A tryptophan on a helix, flanked by methionines and glutamines and a few turns from a run of aspartates, marked the site on the target, an acyl carrier protein from an unclassified Pseudomonas. The binder was a nanobody, and each trial mutated the best design so far, called the reference. All structures and outcomes were computed, and none was measured.

Target sequence: METKRDKTQLTKAIIDLFVSTIGFIPRDAVTLKTNFIRDFAIIDDDLTCFMMQVKWQYQLKPEAGDWERIETIEEVVDLILAKPDL

Starting nanobody: QVQLVESGGGSVQAGGSLRLSCVASGDTFGIRMLGWFRQAPGKEREGVAALFKKNGNTYYADSVKGRFTVSLDNAKNTVYLQMNSLKPEDTALYYCAAEGKRPGSSSWYDVFAYWGQGTQVTVSA

Here is the predicted structure of the unmutated complex.
Amino acid sequence: METKRDKTQLTKAIIDLFVSTIGFIPRDAVTLKTNFIRDFAIIDDDLTCFMMQVKWQYQLKPEAGDWERIETIEEVVDLILAKPDL
Amino acid sequence: QVQLVESGGGSVQAGGSLRLSCVASGDTFGIRMLGWFRQAPGKEREGVAALFKKNGNTYYADSVKGRFTVSLDNAKNTVYLQMNSLKPEDTALYYCAAEGKRPGSSSWYDVFAYWGQGTQVTVSA
Repeated sequence: METKRDKTQLTKAIIDLFVSTIGFIPRDAVTLKTNFIRDFAIIDDDLTCFMMQVKWQYQLKPEAGDWERIETIEEVVDLILAKPDL
Repeated sequence: QVQLVESGGGSVQAGGSLRLSCVASGDTFGIRMLGWFRQAPGKEREGVAALFKKNGNTYYADSVKGRFTVSLDNAKNTVYLQMNSLKPEDTALYYCAAEGKRPGSSSWYDVFAYWGQGTQVTVSA
């Protein structure tokens, strides 16, 4: 039997965490396609802290290269969904 | 740049409590996350708890959730780990860590660049 993780519910949680971490971005401005760098020029400690909170919340152990390629909300969500057997 | 000094370790019997302290000094203005890690003999170092200063979010390993509480005294730059209902499995060297100010070229998952020397916690059955 498949363990269910609702992509829609996960997306909502990730956007909520992103907005609460950054603090100046309206939630309505954030979608799956939001690019941290190109849309909001977020390239400093705030983005690092967001990604670390994702890591802690979802118990991720990503390979070194996995984080380097992540620039969008959707890519964060997809990383979590790729985690085996939740 | 950032120095971390832990204190409060010791020996207790199972069911007991300890409170660890970690004083951060130096160039601490840009620190956004502080955390506690531990390493038991023969095991890999593991994250125990973390705190994000901006919004107060806290995170815990499943093995300590409900028993340990991380908190921050921002005025003293001191992070605490209150450890209640201690078990022999909690025996480890406990480290305080703070995130680095300069992201590396590649590693967001390895954000903790500053580490203390560790304080030993030993829990007897």

Residues were numbered sequentially along each chain, without an antibody numbering scheme.

Trial 1 changed tyrosine 59 to tryptophan in the binder's CDR2. The tyrosine had hydrogen-bonded to target Gln53 and rested against Trp56 and Gln57. The mutation was predicted to boost binding and was kept. The tryptophan bonded to the backbone of target Trp56 and lay against Trp56 and Gln59. The whole binder also shifted, so the gain may not have been local.

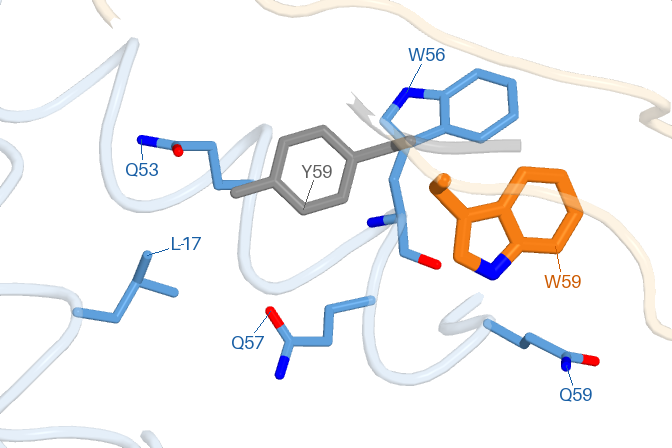
Tyrosine 59 (old side chain, gray) to tryptophan (new, orange), with target Gln53, Trp56, Gln57 and Gln59 in blue. These views use one predicted model apiece and draw its polar contacts as dashes; the discussion ignores those that don't recur across predictions.

Trial 2 changed tyrosine 109 to leucine in CDR3, where the ring had touched target Trp67 and hydrogen-bonded to Glu68. Predicted association was strongly disfavored relative to the reference, which stood. No reliable binding arrangement emerged, suggesting that leucine could not replace the broad aromatic face.

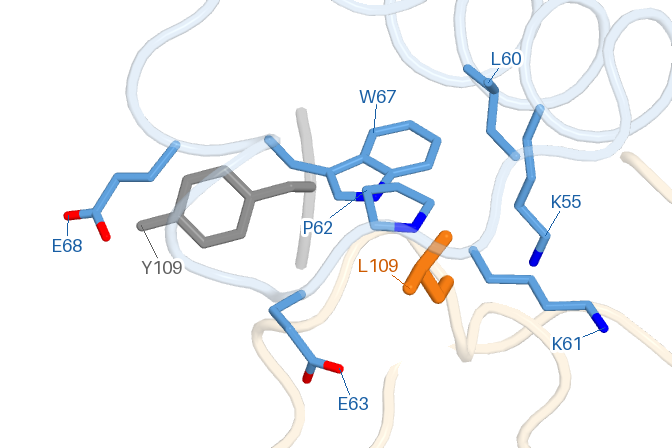
Tyrosine 109 to leucine, overlaid on the reference pose near target Pro62, Trp67 and Glu68.

Trial 3 changed serine 106 to glycine, at a CDR3 position that had only grazed target Ile43. Modelled binding deteriorated sharply, and serine stayed. The variant could not be placed with confidence. So faint a contact did not explain the loss, although glycine may have loosened the loop.

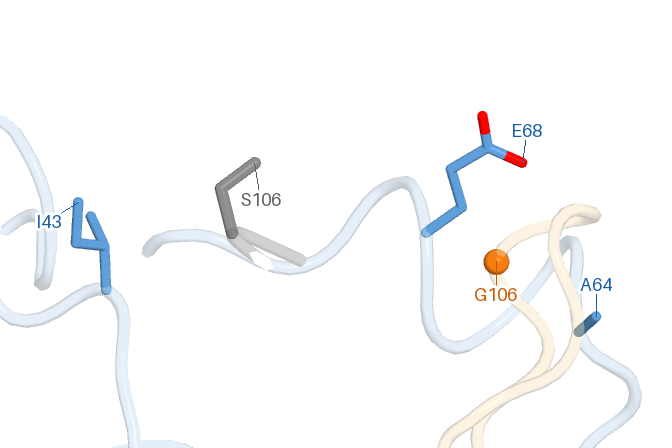
Serine 106 to glycine, overlaid on the reference pose near target Ile43, Ala64 and Glu68.

Trial 4 changed arginine 32 to leucine in CDR1. The arginine had formed a salt bridge with target Asp45 and lain along Cys49 and Met52. Computed binding strength was higher than for the reference, and the mutation was carried forward. Leucine settled against target Thr48 and Cys49, a weakly polar patch that apparently suited a compact hydrophobic group better than a long, charged one.

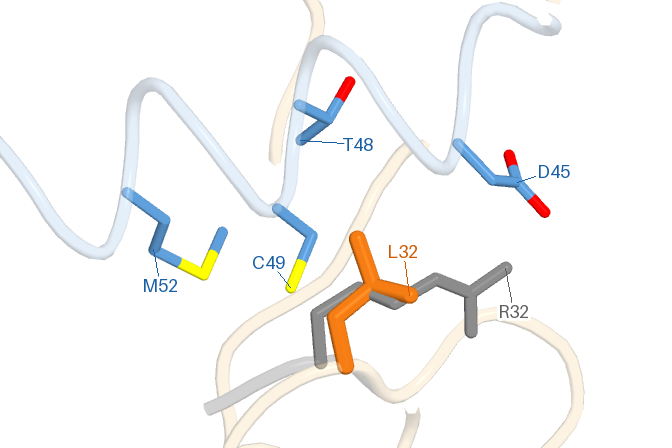
Arginine 32 to leucine, with target Asp45, Thr48, Cys49 and Met52.

Trial 5 combined leucine 32 to phenylalanine with valine 111 to alanine in CDR3. The leucine had touched target Thr48 and Cys49, and the valine had brushed Thr48 and Met52. The result was modelled as a much looser binder and was discarded. Phenylalanine kept the leucine's partners and both new residues met target Met52, but binder Lys101 lost Asp44, Asp45 and Thr48. That loss may have mattered, though neither mutation could be blamed alone.

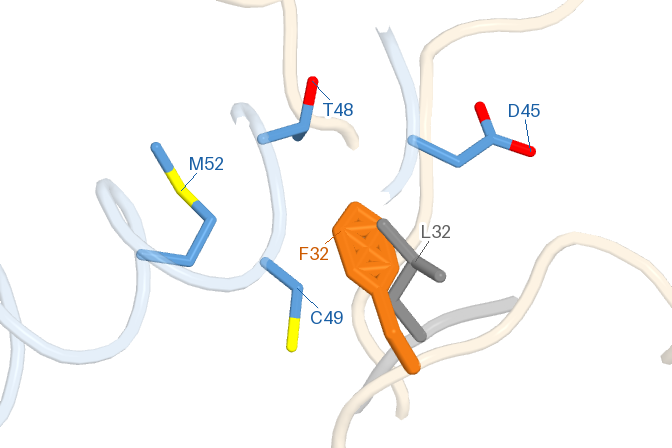
Leucine 32 to phenylalanine, with target Asp45, Thr48, Cys49 and Met52.

Trial 6 changed asparagine 55 to threonine in CDR2, where contact with target Ser20, Thr21 and Gln53 had been marginal. In the calculations this strengthened binding, and the variant became the reference. Threonine sat against target Thr21 and hydrogen-bonded to Gln53. Its branched side chain, bearing both a methyl and a hydroxyl, probably made passing contacts steady.

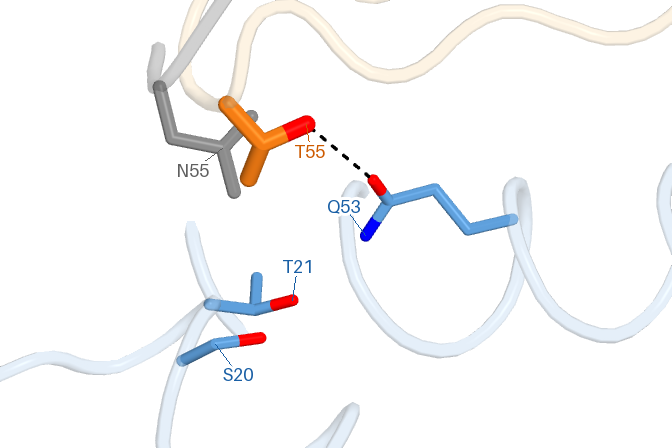
Asparagine 55 to threonine, with target Ser20, Thr21 and Gln53.

Trial 7 paired threonine 55 to histidine with serine 107 to aspartate in CDR3. The threonine had engaged target Thr21 and Gln53, while the serine had skimmed Asp44. Association was computed to be less favorable, and neither mutation was kept. Histidine retained target Thr21 but lost the hydrogen bond, and aspartate found no lasting partner. Either the missing bond or a negative charge near target Asp44 could have been responsible.

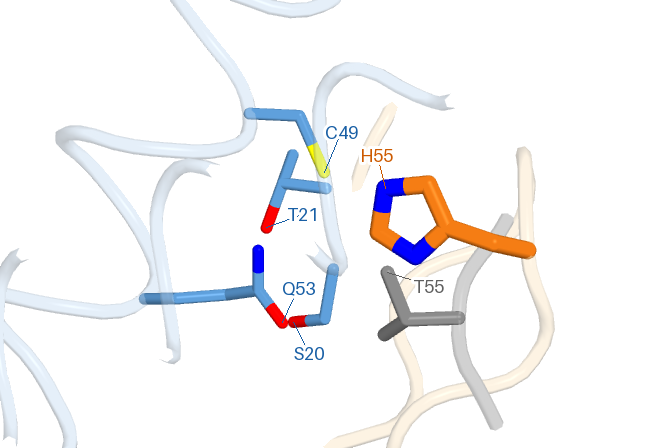
Threonine 55 to histidine, with target Ser20, Thr21, Cys49 and Gln53.

Trial 8 changed valine 111 to threonine, at a position in light contact with target Thr48 and Met52. Predicted binding persisted about unchanged, and valine was retained. Threonine leaned on target Met52, its similar shape presumably making the added hydroxyl tolerable.

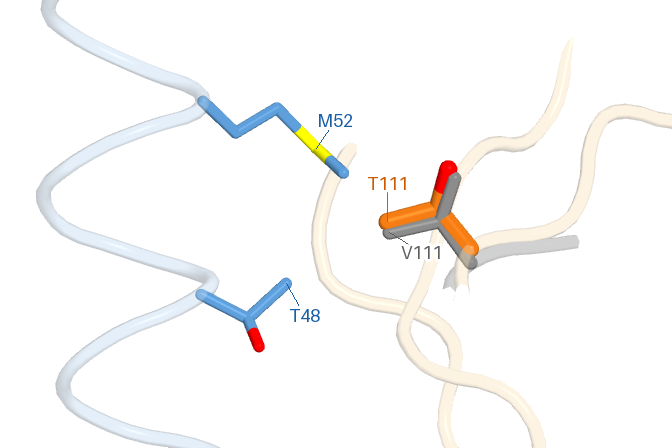
Valine 111 to threonine, with target Thr48 and Met52.

Trial 9 combined tryptophan 59 to tyrosine with phenylalanine 112 to serine in CDR3. The tryptophan had contacted target Trp56 and Gln59, whereas the phenylalanine by then had no stable partner. Expected binding strength exceeded that of the reference, and both mutations were adopted. Tyrosine regained its hydrogen bond to target Gln53 and its contacts with Trp56 and Gln57. Serine stayed clear of the target, while binder Leu32 and Met33 both reached target Met52. The gain could not be assigned to either mutation, and the background had changed since trial 1, so the two results need not conflict.

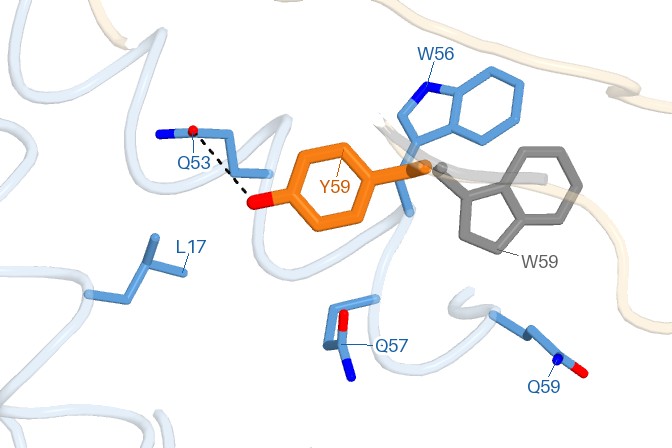
Tryptophan 59 to tyrosine, with target Gln53, Trp56, Gln57 and Gln59.

Trial 10 changed tryptophan 108 to glutamate in CDR3. The indole had nestled among target Phe36, Ile37, Asp44, Leu47, Met51 and Trp67. The variant was predicted to be a looser binder and was set aside. Glutamate kept only the contact with target Leu47 and a backbone hydrogen bond to Thr48. A smaller, charged side chain was probably a poor match for this largely hydrophobic pocket.

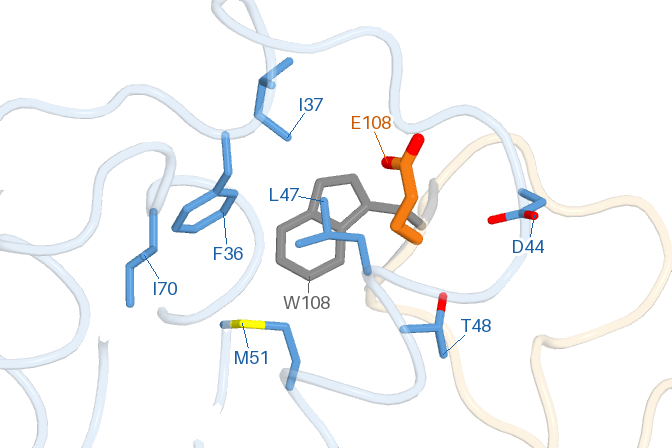
Tryptophan 108 to glutamate, with target Phe36, Ile37, Asp44, Leu47, Thr48 and Met51.

Trial 11 changed glycine 100 to tryptophan in CDR3, where the glycine had scarcely reached target Thr48. In the model this compromised binding, so glycine remained. The tryptophan made no persistent contact, and binder Leu32 lost target Asp45, Cys49 and Met52. Although binder Glu99 gained a salt bridge to target Lys55, the added bulk seemed to disturb neighboring packing.

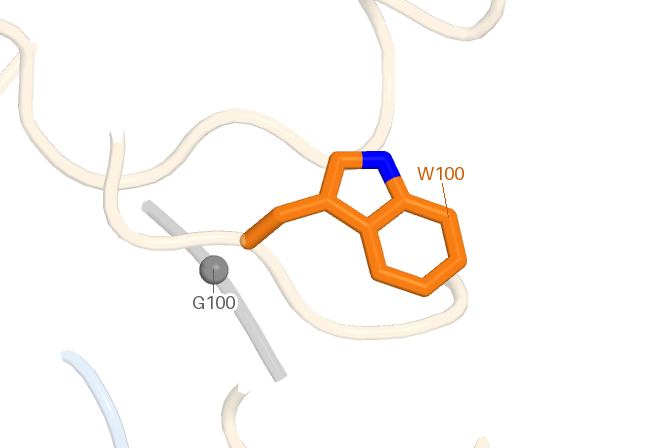
Glycine 100 to tryptophan, with no target residue near enough to be drawn.

Trial 12 changed phenylalanine 52 to glutamine in CDR2. The ring had lain against target Met52, Gln53 and Trp56. Modelled association was heavily disfavored, and the reference stood. Glutamine touched only target Cys49, and binder Lys54 lost its hydrogen bonds to the backbone of target Thr21 and Ile22. The ring probably both covered the helix and positioned its own loop.

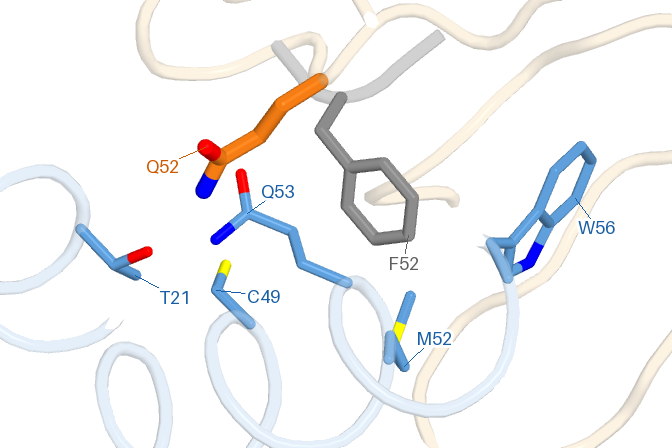
Phenylalanine 52 to glutamine, with target Thr21, Cys49, Met52, Gln53 and Trp56.

Trial 13 replaced the same ring, changing phenylalanine 52 to methionine. Predicted binding again deteriorated greatly, and phenylalanine was retained. Methionine reached target Cys49, Met52 and Gln53 but missed Trp56, and binder Lys54 and Thr55 lost contacts as well. Hydrophobicity alone thus appeared insufficient without the flat, rigid ring.

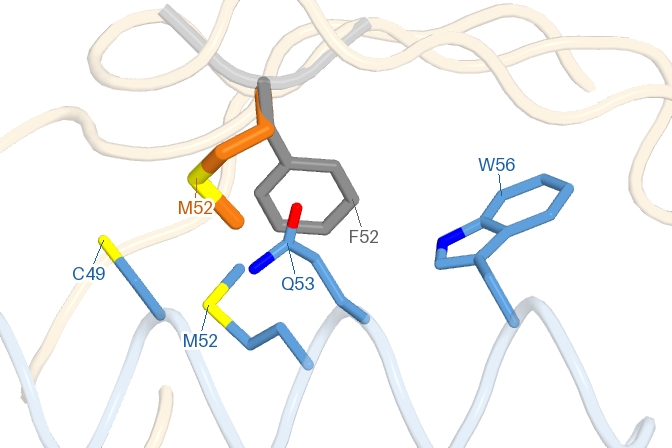
Phenylalanine 52 to methionine, with target Cys49, Met52, Gln53 and Trp56.

Trial 14 changed lysine 101 to glutamine in CDR3, where the lysine had rested on target Asp44 and Thr48. Computed binding strength fell below that of the reference, and lysine stayed. Glutamine held only target Thr48. A positive charge likely suited this acidic stretch even without a defined salt bridge.

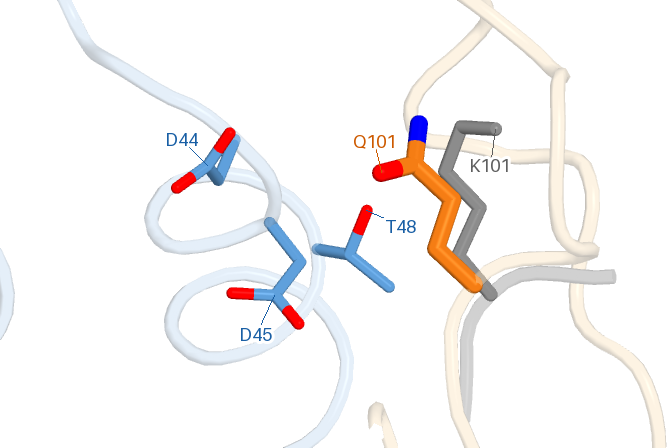
Lysine 101 to glutamine, with target Asp44, Asp45 and Thr48.

Trial 15 changed leucine 32 to phenylalanine on its own. The leucine by then touched target Asp45, Thr48, Cys49 and Met52. The result was a looser binder by prediction and was not kept. The ring lost target Asp45, and binder Lys54 lost its bond to target Ile22, suggesting that the larger group fitted less well. The decline was smaller than in trial 5, hinting that alanine 111 had contributed there, although the references differed.

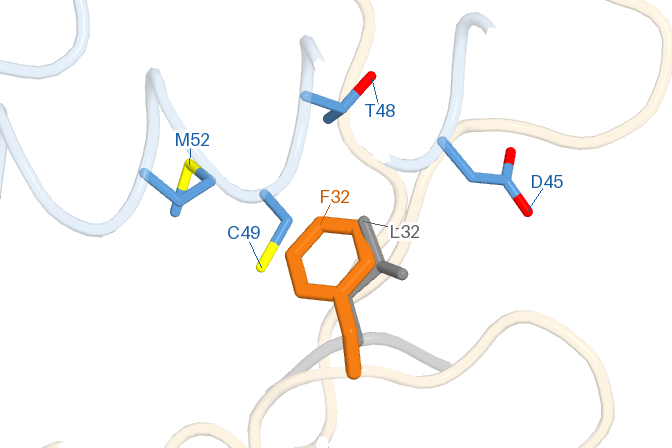
Leucine 32 to phenylalanine, beside target Asp45, Thr48, Cys49 and Met52.

Trial 16 changed tyrosine 109 to phenylalanine, at a position now contacting target Met51, Ala64, Trp67 and Glu68. The mutation appeared neutral for modelled binding, and tyrosine stayed. Phenylalanine preserved all those contacts. Together with trial 2, this implied that the ring mattered and the hydroxyl was dispensable.

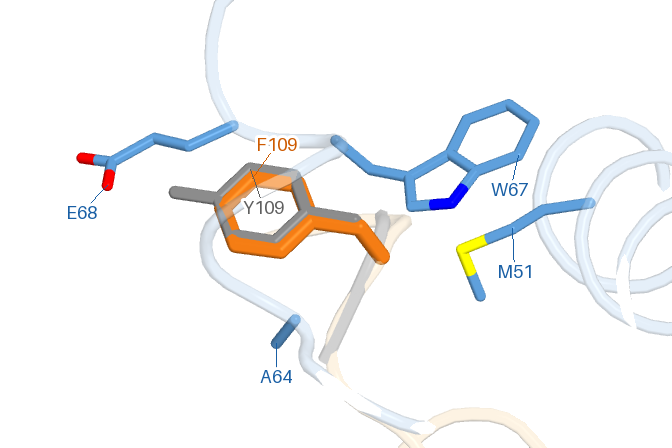
Tyrosine 109 to phenylalanine, with target Met51, Ala64, Trp67 and Glu68.

Trial 17 changed tyrosine 59 to glutamine. The tyrosine had hydrogen-bonded to target Gln53 and covered Trp56 and Gln57. Predicted association was far less favorable than for the reference, and the mutation was dropped. Glutamine bonded to the backbone of target Gln53 and Gln57 but left Trp56, while binder Lys54 lost its bonds to target Thr21 and Ile22. Hydrogen bonds apparently could not replace the aromatic surface that both tyrosine and tryptophan had offered.

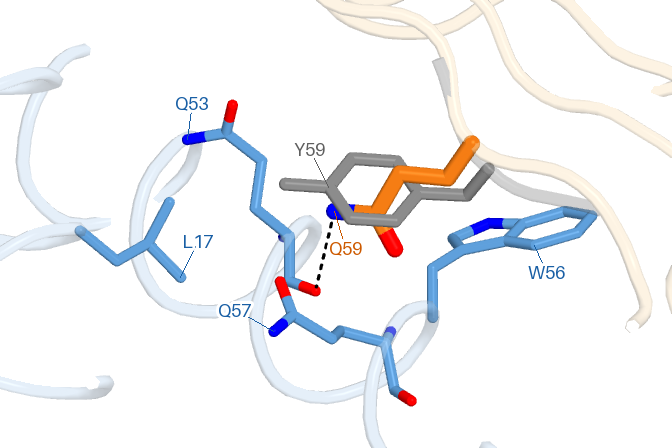
Tyrosine 59 to glutamine, with target Leu17, Gln53, Trp56 and Gln57.

The best design was that of trial 9, which was predicted to bind far better than the starting nanobody, with a confidently modelled interface. It carried arginine 32 to leucine, asparagine 55 to threonine and phenylalanine 112 to serine, position 59 having returned to tyrosine.

Final nanobody: QVQLVESGGGSVQAGGSLRLSCVASGDTFGILMLGWFRQAPGKEREGVAALFKKTGNTYYADSVKGRFTVSLDNAKNTVYLQMNSLKPEDTALYYCAAEGKRPGSSSWYDVSAYWGQGTQVTVSA

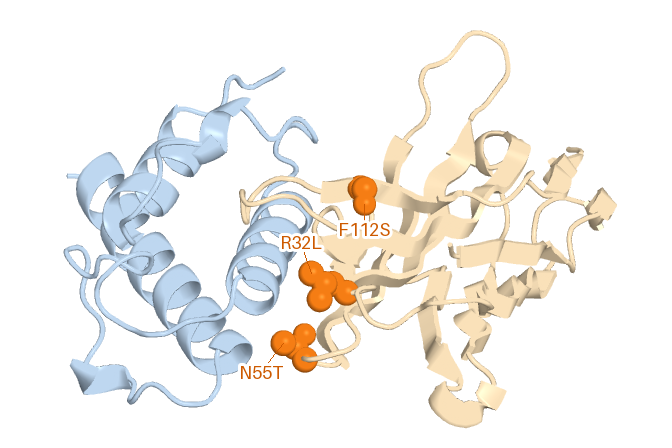
The final complex, with the target pale blue, the binder pale orange and the side chains that differ from the start as orange spheres.

Overall, the predictions favored aromatic binder residues on two target surfaces. Around target Trp56 and Gln53, they preferred phenylalanine at position 52 and tyrosine or tryptophan at 59. Around target Met51 and Trp67, they preferred tryptophan at 108 and tyrosine or phenylalanine at 109. Support came from a medium-sized hydrophobic residue at 32, threonine at 55 and a positive charge at 101 beside the target's aspartates. Binder Lys54 was never mutated, but its bonds to the target backbone were lost in several variants predicted to bind less well.

The predictions disfavored replacing any of these aromatic residues with the polar or aliphatic side chains tried, and also disfavored arginine or phenylalanine at 32, tryptophan at 100 and glycine at 106. Position 111 tolerated threonine, and position 112 appeared not to need its ring.